A Helical Minibinder Against an Archaeal Nucleotidyltransferase Domain

The surface at issue is a mixed one: a strand and its neighboring loops offer greasy side chains beside acidic and hydroxyl-bearing ones, and a nearby helix adds an exposed aromatic ring, an acidic residue and a serine. It belongs to a nucleotidyltransferase domain-containing protein from Candidatus Nanohaloarchaeota archaeon SVXNc. The binder is an 80-residue helical minibinder. The structures and the verdicts on binding given here are all computed, and none has been measured.

Target sequence: MYIASDEEIQEFADKATELLDGRVQKIILYGSYARNEHTPGSDIDLLILVDEKNGYDRERVSELAGKWFEERNLLFSPTVLEVQDFNEKLKAGYSFHENVDDEGIEI

Starting binder sequence: MEIDEVRRRLRRLKRRFLNEVDKAEPSIEGVIYYRKKLLKEFRKILNELQSRGIDPSVIIKEMWKVLEEVINKLYDKLES

Here is the predicted structure of the unmutated complex.
């Protein structure tokens, strides 16, 4: 199992941004990689915030993650959310959203 | 571990996780939770293959299909 470099994580994020046709507002790294607690084989948690989801976004991003798992042995765990929904739940005090806001690293 | 045994293990994991997510309350936290849980099971299988000198690339595409099927079930519930 492998530890992803910052460059490899940024490469995935750039490809995901391309794939979603400029609708990405930000990508947030969270979880063990953001906390610098990751070990070999740790999944790489990304939150991809878009203006508006379309019906294919999750499938496209999942296929990208699967390709990188297959070709590079890197376990990306991306989640696509609308930025408005994220902000609403953050304001409402949901713990997941507060944790991402507190620990997350915009990449 | 032989590849046929790994495939049977994957089918059992898929059945187990599909049952669990079918009963789960749909939420984005749940999607993230079950994805991490299933990836943890995949890491166990990959580590066993590596320890036996078996190239894990032969099974990775099948593992990802299992992941997609399980997680898409949760997303379908969340968006319905």
């Amino acid at each position: 199992m492998y530890i992803a470099s910052d460059e490899e994580i940024q490469e995935f994020a750039d490809k995901a941004t391309e794939l979603l046709d400029g609708r990405v507002q930000k990508i947030i790294l969270y979880g063990s990689y953001a906390r610098n607690e990751h070990t070999p084989g740790s999944d790489i948690d990304l939150l991809i915030l878009v203006d508006e989801k379309n019906g294919y976004d999750r499938e496209r991003v999942s296929e990208l993650a699967g390709k990188w798992f297959e070709e590079r042995n890197l376990l990306f765990s991306p989640t696509v959310l609308e930025v408005q929904d994220f902000n609403e739940k953050l304001k409402a005090g949901y713990s997941f959203h507060e944790n991402v806001d507190d620990e997350g690293i915009e990449i | 571990m032989e590849i046929d045994e790994v495939r049977r293990r994957l089918r059992r994991l898929k059945r187990r996780f599909l049952n669990e997510v079918d009963k789960a309350e749909p939420s984005i936290e749940g999607v993230i939770y079950y994805r991490k849980k299933l990836l943890k099971e995949f890491r166990k299988i990959l580590n066993e293959l590596q320890s036996r000198g078996i190239d894990p690339s032969v099974i990775i595409k099948e593992m990802w299909k299992v992941l997609e099927e399980v997680i898409n079930k949760l997303y379908d519930k969340l968006e319905s």

Two binder helices make the starting interface. On helix 2, binder I28 packs on target T79 and L81, while E29 and I32 pack on target F96. Binder R35 hydrogen-bonds to target S77 and T79 and to the backbone of P78. K36 forms salt bridges with target D43 and D45, and R43 does so with D43 while also contacting M1, G41 and L75. Binder L46 packs on target F69. On helix 3, binder I60 packs on target F69 and E70, K61 on E70, and W64 on A65, G66 and F69. W64 and E68 also hydrogen-bond to target S62, W64 through that residue's backbone. Near the end of the helix, Y75 and E79 meet target R58, and E79 also pairs with K53. This starting design is the first template; a variant replaces it only if its predicted binding is better.

1. The first variant carries two edits, K to G at position 61 and Y to F at position 75, both on helix 3. It is a poorer predicted binder than the template, which stays. In the template, binder K61 packs on target E70; G61 has no side chain and makes no steady contact with the target. F75 still packs on target R58, as Y75 does. The lost contact at position 61 may explain the decline, but the edits are not tested apart, so neither can be blamed with confidence.

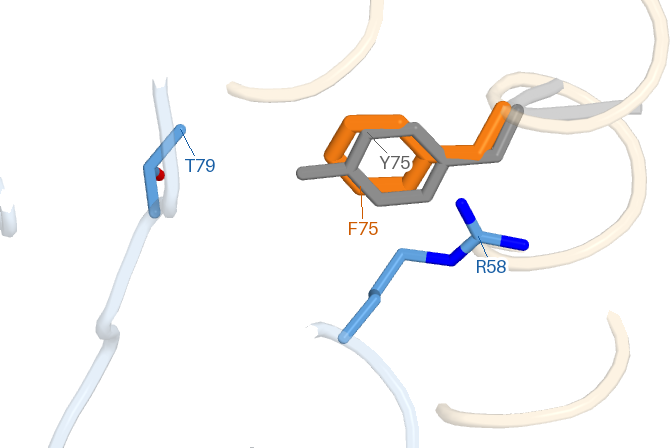
Y to F at binder position 75, with the old side chain in gray, the new one in orange and target residues R58 and T79 in blue. The close-ups each come from a single predicted structure, whose polar contacts are dashed; the text goes by what most predictions agree on, which may be fewer bonds.

2. The next variant has one edit, R to S at position 35, in the middle of helix 2. It is expected to reduce affinity greatly, and the template is kept. Binder R35 hydrogen-bonds to target S77 and T79 and to the backbone of P78. With S35 the predicted placement of the binder is too uncertain for its contacts to be read. A likely reason is that serine, short and uncharged, cannot replace arginine's long, multiply bonding side chain.

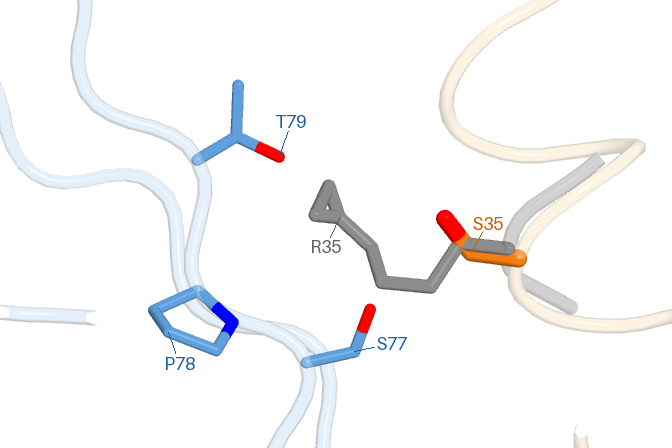
R to S at binder position 35, beside target residues S77, P78 and T79.

3. Here two helix 3 edits come together: K to Y at position 61 and E to N at position 68. Predicted binding is weaker, so the template does not change. Binder K61 packs on target E70, whereas Y61 finds no steady contact. N68 keeps the hydrogen bond to target S62 that E68 makes. Losing a positive charge near acidic E70 may be part of the cause, though the pairing leaves the share of each edit open.

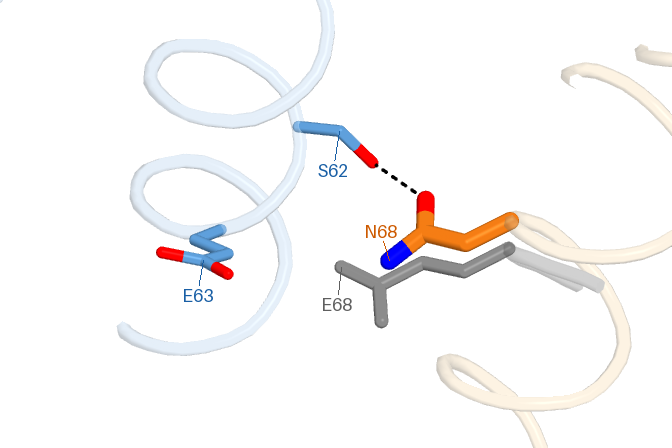
E to N at binder position 68, near target residues S62 and E63.

4. This variant makes a single edit, I to K at position 32 on helix 2. The change is predicted to be very harmful, and the template stands. Binder I32 packs on the aromatic ring of target F96; K32 instead forms a salt bridge with target D45. The whole pose shifts: I28 moves from T79 to F96, and R35 loses its hydrogen bonds to T79 and the backbone of P78. New contacts from L39 to target L75 and from R43 to N73 do not make up for this in the prediction. The probable reason is that a charged side chain is a poor substitute for a greasy one beside F96.

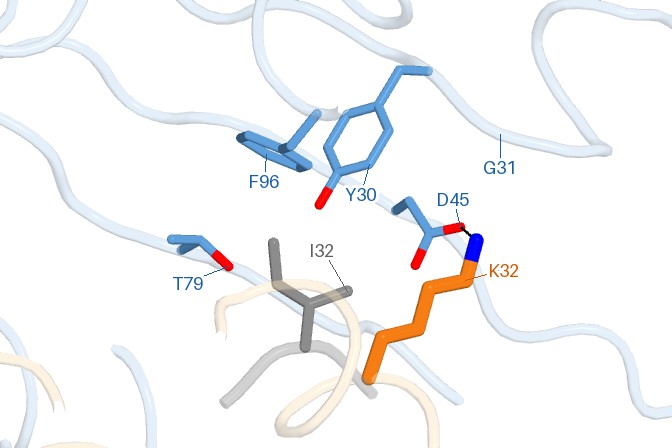
I to K at binder position 32, with target residues Y30, G31, D45, T79 and F96.

5. The edit is R to H at position 43, further along helix 2. It is predicted to be harmless, with affinity about unchanged, and the template is retained. Binder R43 packs on target M1, G41 and L75, hydrogen-bonds to the backbone of G41 and forms a salt bridge with D43. H43 keeps only the packing on G41. So much lost contact for so little predicted effect suggests that these interactions contribute modestly, although the contacts alone do not show why.

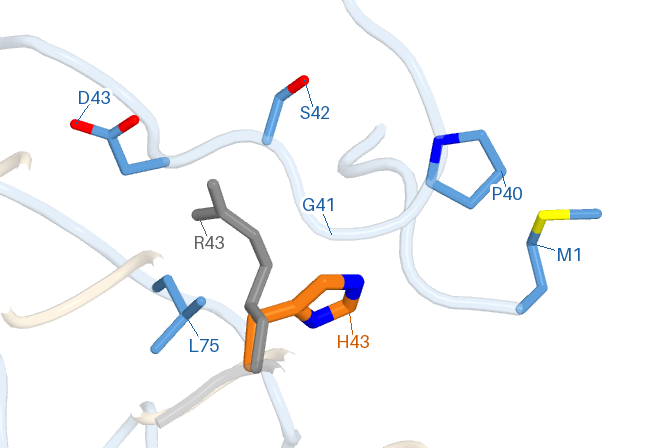
R to H at binder position 43, among target residues M1, P40, G41, S42, D43 and L75.

6. This variant replaces L with F at position 39 on helix 2. Predicted binding is much stronger, and the variant becomes the new template. Binder L39 has only marginal contact with target D43, L75 and S77. F39 packs on all three and on F76 as well, while R43 gives up its packing on L75. The larger aromatic side chain probably covers more of this partly greasy patch than leucine can.

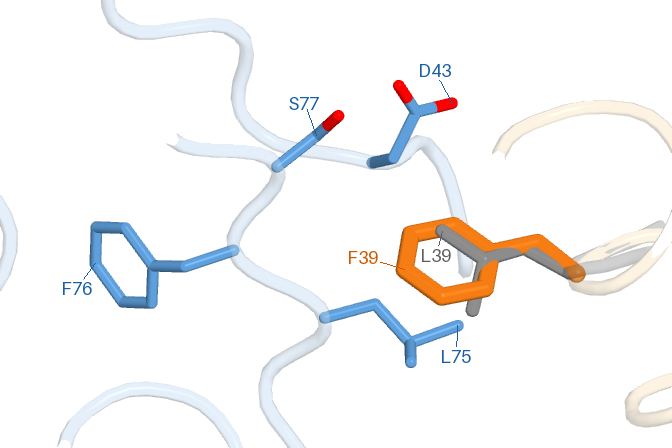
L to F at binder position 39, against target residues D43, L75, F76 and S77.

7. Two edits on helix 2 are combined on the F39 template: E to S at position 29 and I to N at position 32. The result is a poorer predicted binder, and the F39 template is kept. Binder E29 and I32 both pack on target F96. S29 scarcely reaches it, and N32 turns to a hydrogen bond with target Y30. I28 now packs on F96 and K36 on D43, but R35 loses its bonds to T79 and the backbone of P78, and F39 its packing on S77. Small or polar side chains probably cover F96 less well, but the edits are not separated.

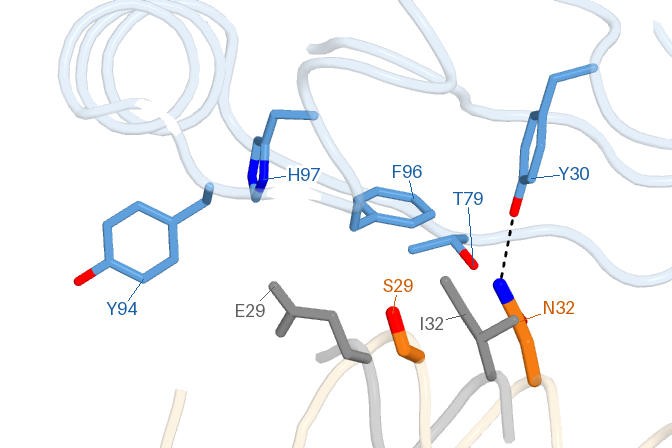
E to S at binder position 29 and I to N at position 32, around target residues Y30, T79, Y94, F96 and H97.

8. Position 35 is edited again, R to S, this time along with E to N at position 68. Predicted binding is far weaker, and the template remains as it was. Binder R35 bonds to target S77, T79 and the backbone of P78; S35 has no steady contact with the target. N68 again keeps the hydrogen bond to S62. Elsewhere, K61 loses its packing and salt bridge with target E70, and W64 trades F69 for L75. Serine's short side chain is the likelier culprit, since R to S alone is also predicted to be very harmful on the earlier template.

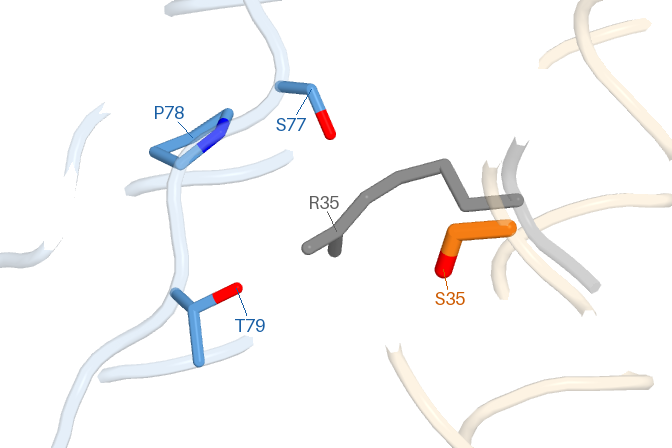
R to S at binder position 35 on the F39 template, with target residues S77, P78 and T79.

9. Position 43 is also revisited, now with R to K. The edit is expected to leave affinity about where it was, so the template is not replaced. Binder R43 packs on target G41 and hydrogen-bonds to its backbone; K43 does both and also packs on M1. Lysine is long and positively charged, as arginine is, which plausibly explains why so little changes.

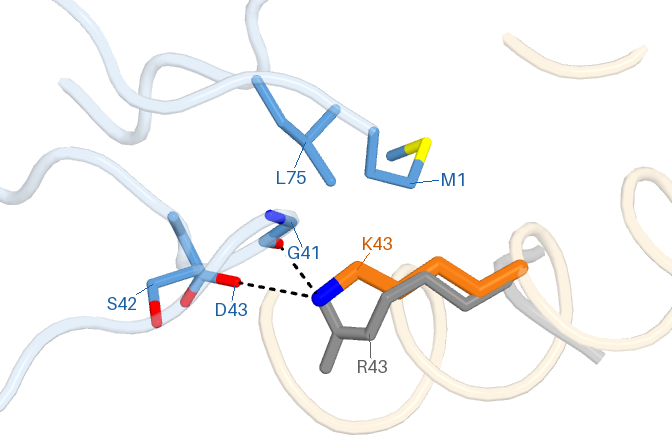
R to K at binder position 43, near target residues M1, G41, S42, D43 and L75.

10. On helix 3, I becomes A at position 60. This edit is predicted to be helpful, and the variant with F39 and A60 is the new template. Binder I60 packs on target F69 and E70, and the smaller A60 still touches both. M63 gains packing on F69, while K61 loses its salt bridge with E70 but stays packed against it. A smaller side chain here may leave room for its neighbor to settle on F69.

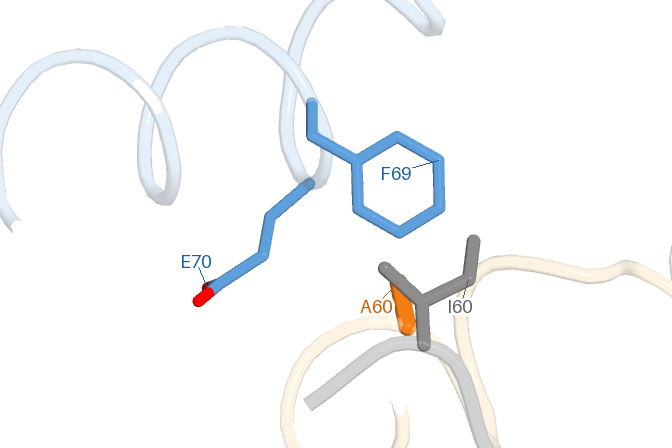
I to A at binder position 60, facing target residues F69 and E70.

11. Two helix 3 edits are made at once, W to M at position 64 and E to W at position 79. The pair is expected to reduce affinity greatly, and the template is unchanged. Binder W64 hydrogen-bonds to target S62, both side chain and backbone, and packs on A65, G66 and F69. M64 keeps only the packing on G66 and F69. W79 gives up the salt bridge of E79 with target R58 and has only slight contact there, and F39 loses F76. Methionine cannot supply tryptophan's hydrogen bond, nor tryptophan glutamate's charge; either loss could matter, and the variant cannot divide the blame.

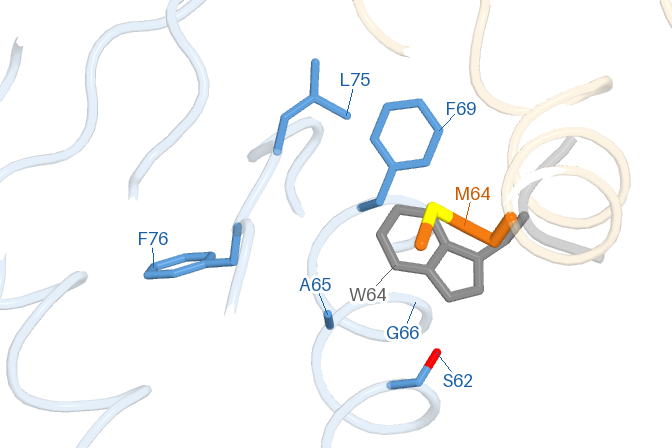
W to M at binder position 64, with target residues S62, A65, G66, F69, L75 and F76.

12. This variant changes L to F at position 18 on helix 1. It is predicted to be harmless, neither better nor worse to any clear degree, and the template is kept. Neither L18 nor F18 has steady contact with the target, which fits the lack of a predicted effect on binding.

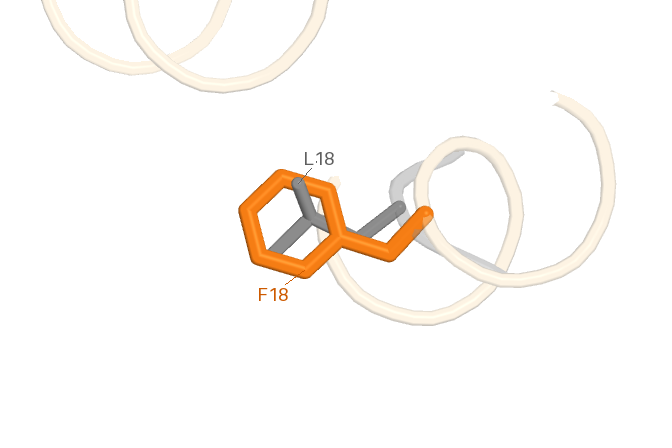
L to F at binder position 18, where no target residue is close enough to be drawn.

13. The edit is E to S at position 2, in the loop before helix 1. Predicted affinity is about the same, and the template carries on. Binder E2 has no steady contact with the target, and neither does S2. Removing a negative charge this far from the interface would be expected to matter little.

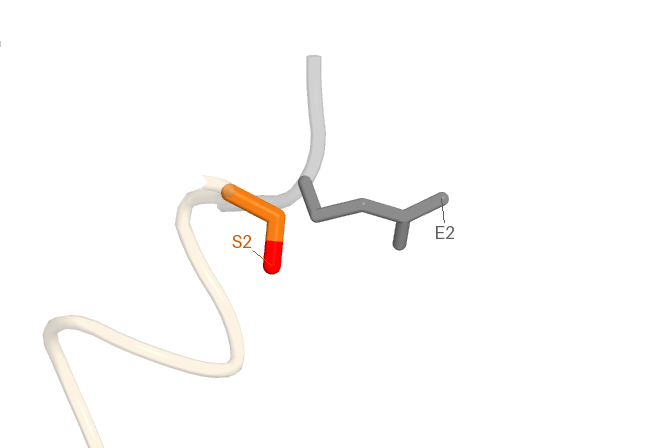
E to S at binder position 2, with no target residue near enough to be drawn.

14. Two edits arrive together, L to V at position 46 on helix 2 and K to Q at position 61 on helix 3. The variant is a better predicted binder and becomes the new template, now with F39, V46, A60 and Q61. V46 packs on target M1 and F69, just as L46 does. Q61 keeps the packing on target E70 and adds hydrogen bonds to E70 and to the backbone of G66. F42 also gains packing on F69, and S57 on E70. Glutamine's polar side chain suits those new bonds, but the gain belongs to the pair, as neither edit is tried alone.

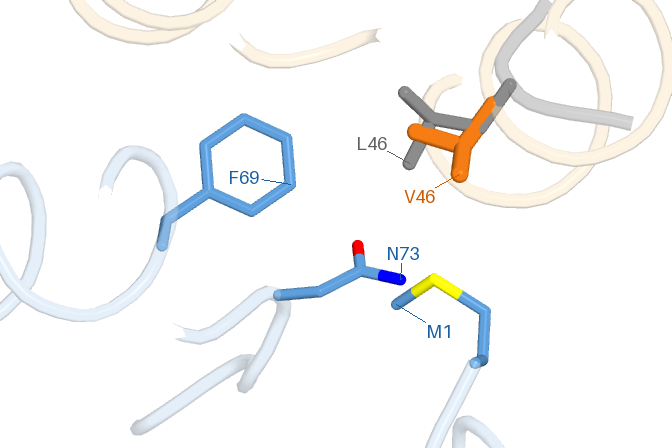
L to V at binder position 46, beside target residues M1, F69 and N73.

15. At position 63 on helix 3, M becomes F. Predicted binding is weaker, and the template stays in place. Both binder M63 and F63 pack on target F69, so the direct contact survives. What disappears is around it: F42 no longer packs on F69, and Q61 loses its hydrogen bond to the backbone of G66. The bulkier, stiffer ring may crowd these neighbors.

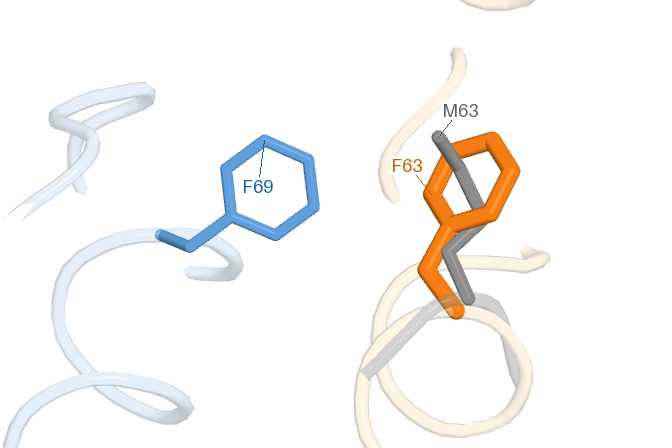
M to F at binder position 63, against target residue F69.

16. This variant has Y to W at position 75, near the end of helix 3. It is expected to be harmless, with affinity about the same, and the template is not replaced. Binder Y75 packs on target R58; W75 does too, and reaches T79 as well. The added contact brings no clear predicted benefit, and the contacts do not explain why.

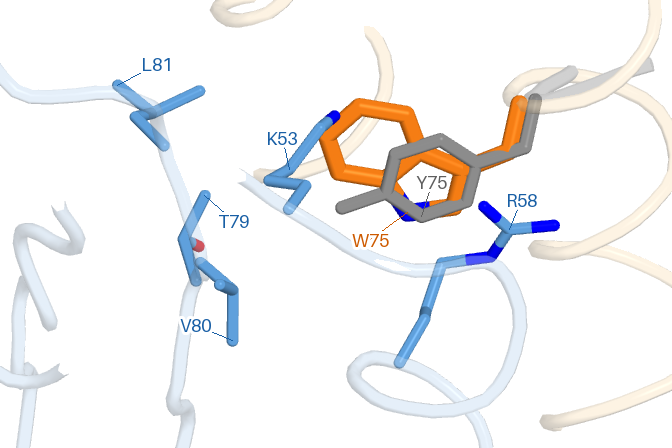
Y to W at binder position 75, among target residues K53, R58, T79, V80 and L81.

The best design overall is therefore the template set by variant 14. It differs from the start by L to F at position 39, L to V at 46, I to A at 60 and K to Q at 61, and it is predicted to bind much more strongly than the starting design.

Best design sequence: MEIDEVRRRLRRLKRRFLNEVDKAEPSIEGVIYYRKKLFKEFRKIVNELQSRGIDPSVIAQEMWKVLEEVINKLYDKLES

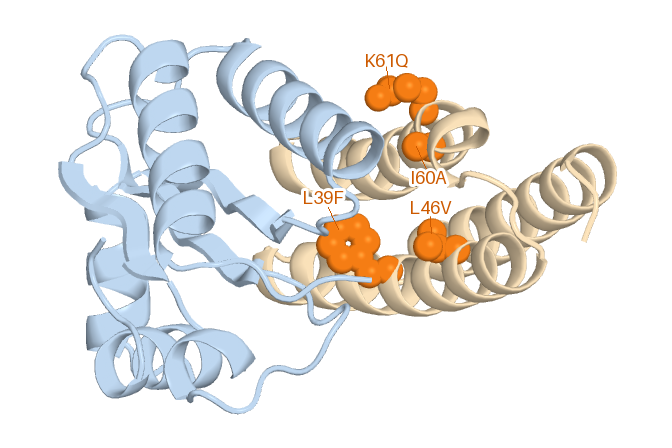
The whole final complex, with the target in pale blue, the binder in pale orange and the side chains that differ from the start as orange spheres.

What does this target want from a binder? The predictions favor two helices that each match their own part of the surface. On helix 2, position 35 calls for arginine, which bonds across target S77, P78 and T79; serine there is predicted to be very harmful both times it appears. Position 39 favors a broad aromatic side chain over D43, L75, F76 and S77. Position 32 favors a greasy side chain against F96: lysine is predicted to be very harmful, and asparagine does poorly too, though only alongside an edit at 29. Position 43 is forgiving, as arginine, lysine and histidine come out about equal.

On helix 3, the ground around target F69 and E70 rewards fit over bulk. Alanine is favored at position 60, and methionine over phenylalanine at 63. At position 61, a side chain that can hold on to E70 looks preferable. Glutamine appears in a better variant, while glycine and tyrosine appear in poorer ones, but always with a second edit. Keeping W64 and E79 is the cautious choice, since they have been changed only together, with a large predicted loss. Position 75 accepts tryptophan in place of tyrosine; phenylalanine there remains unresolved. Positions 2 and 18, away from the target, offer little predicted leverage. Other contacts, such as those of I28 and K36, are never varied, so their importance stays open. Above all, the predictions advise against shortening the arginine at 35 or setting a charge against F96.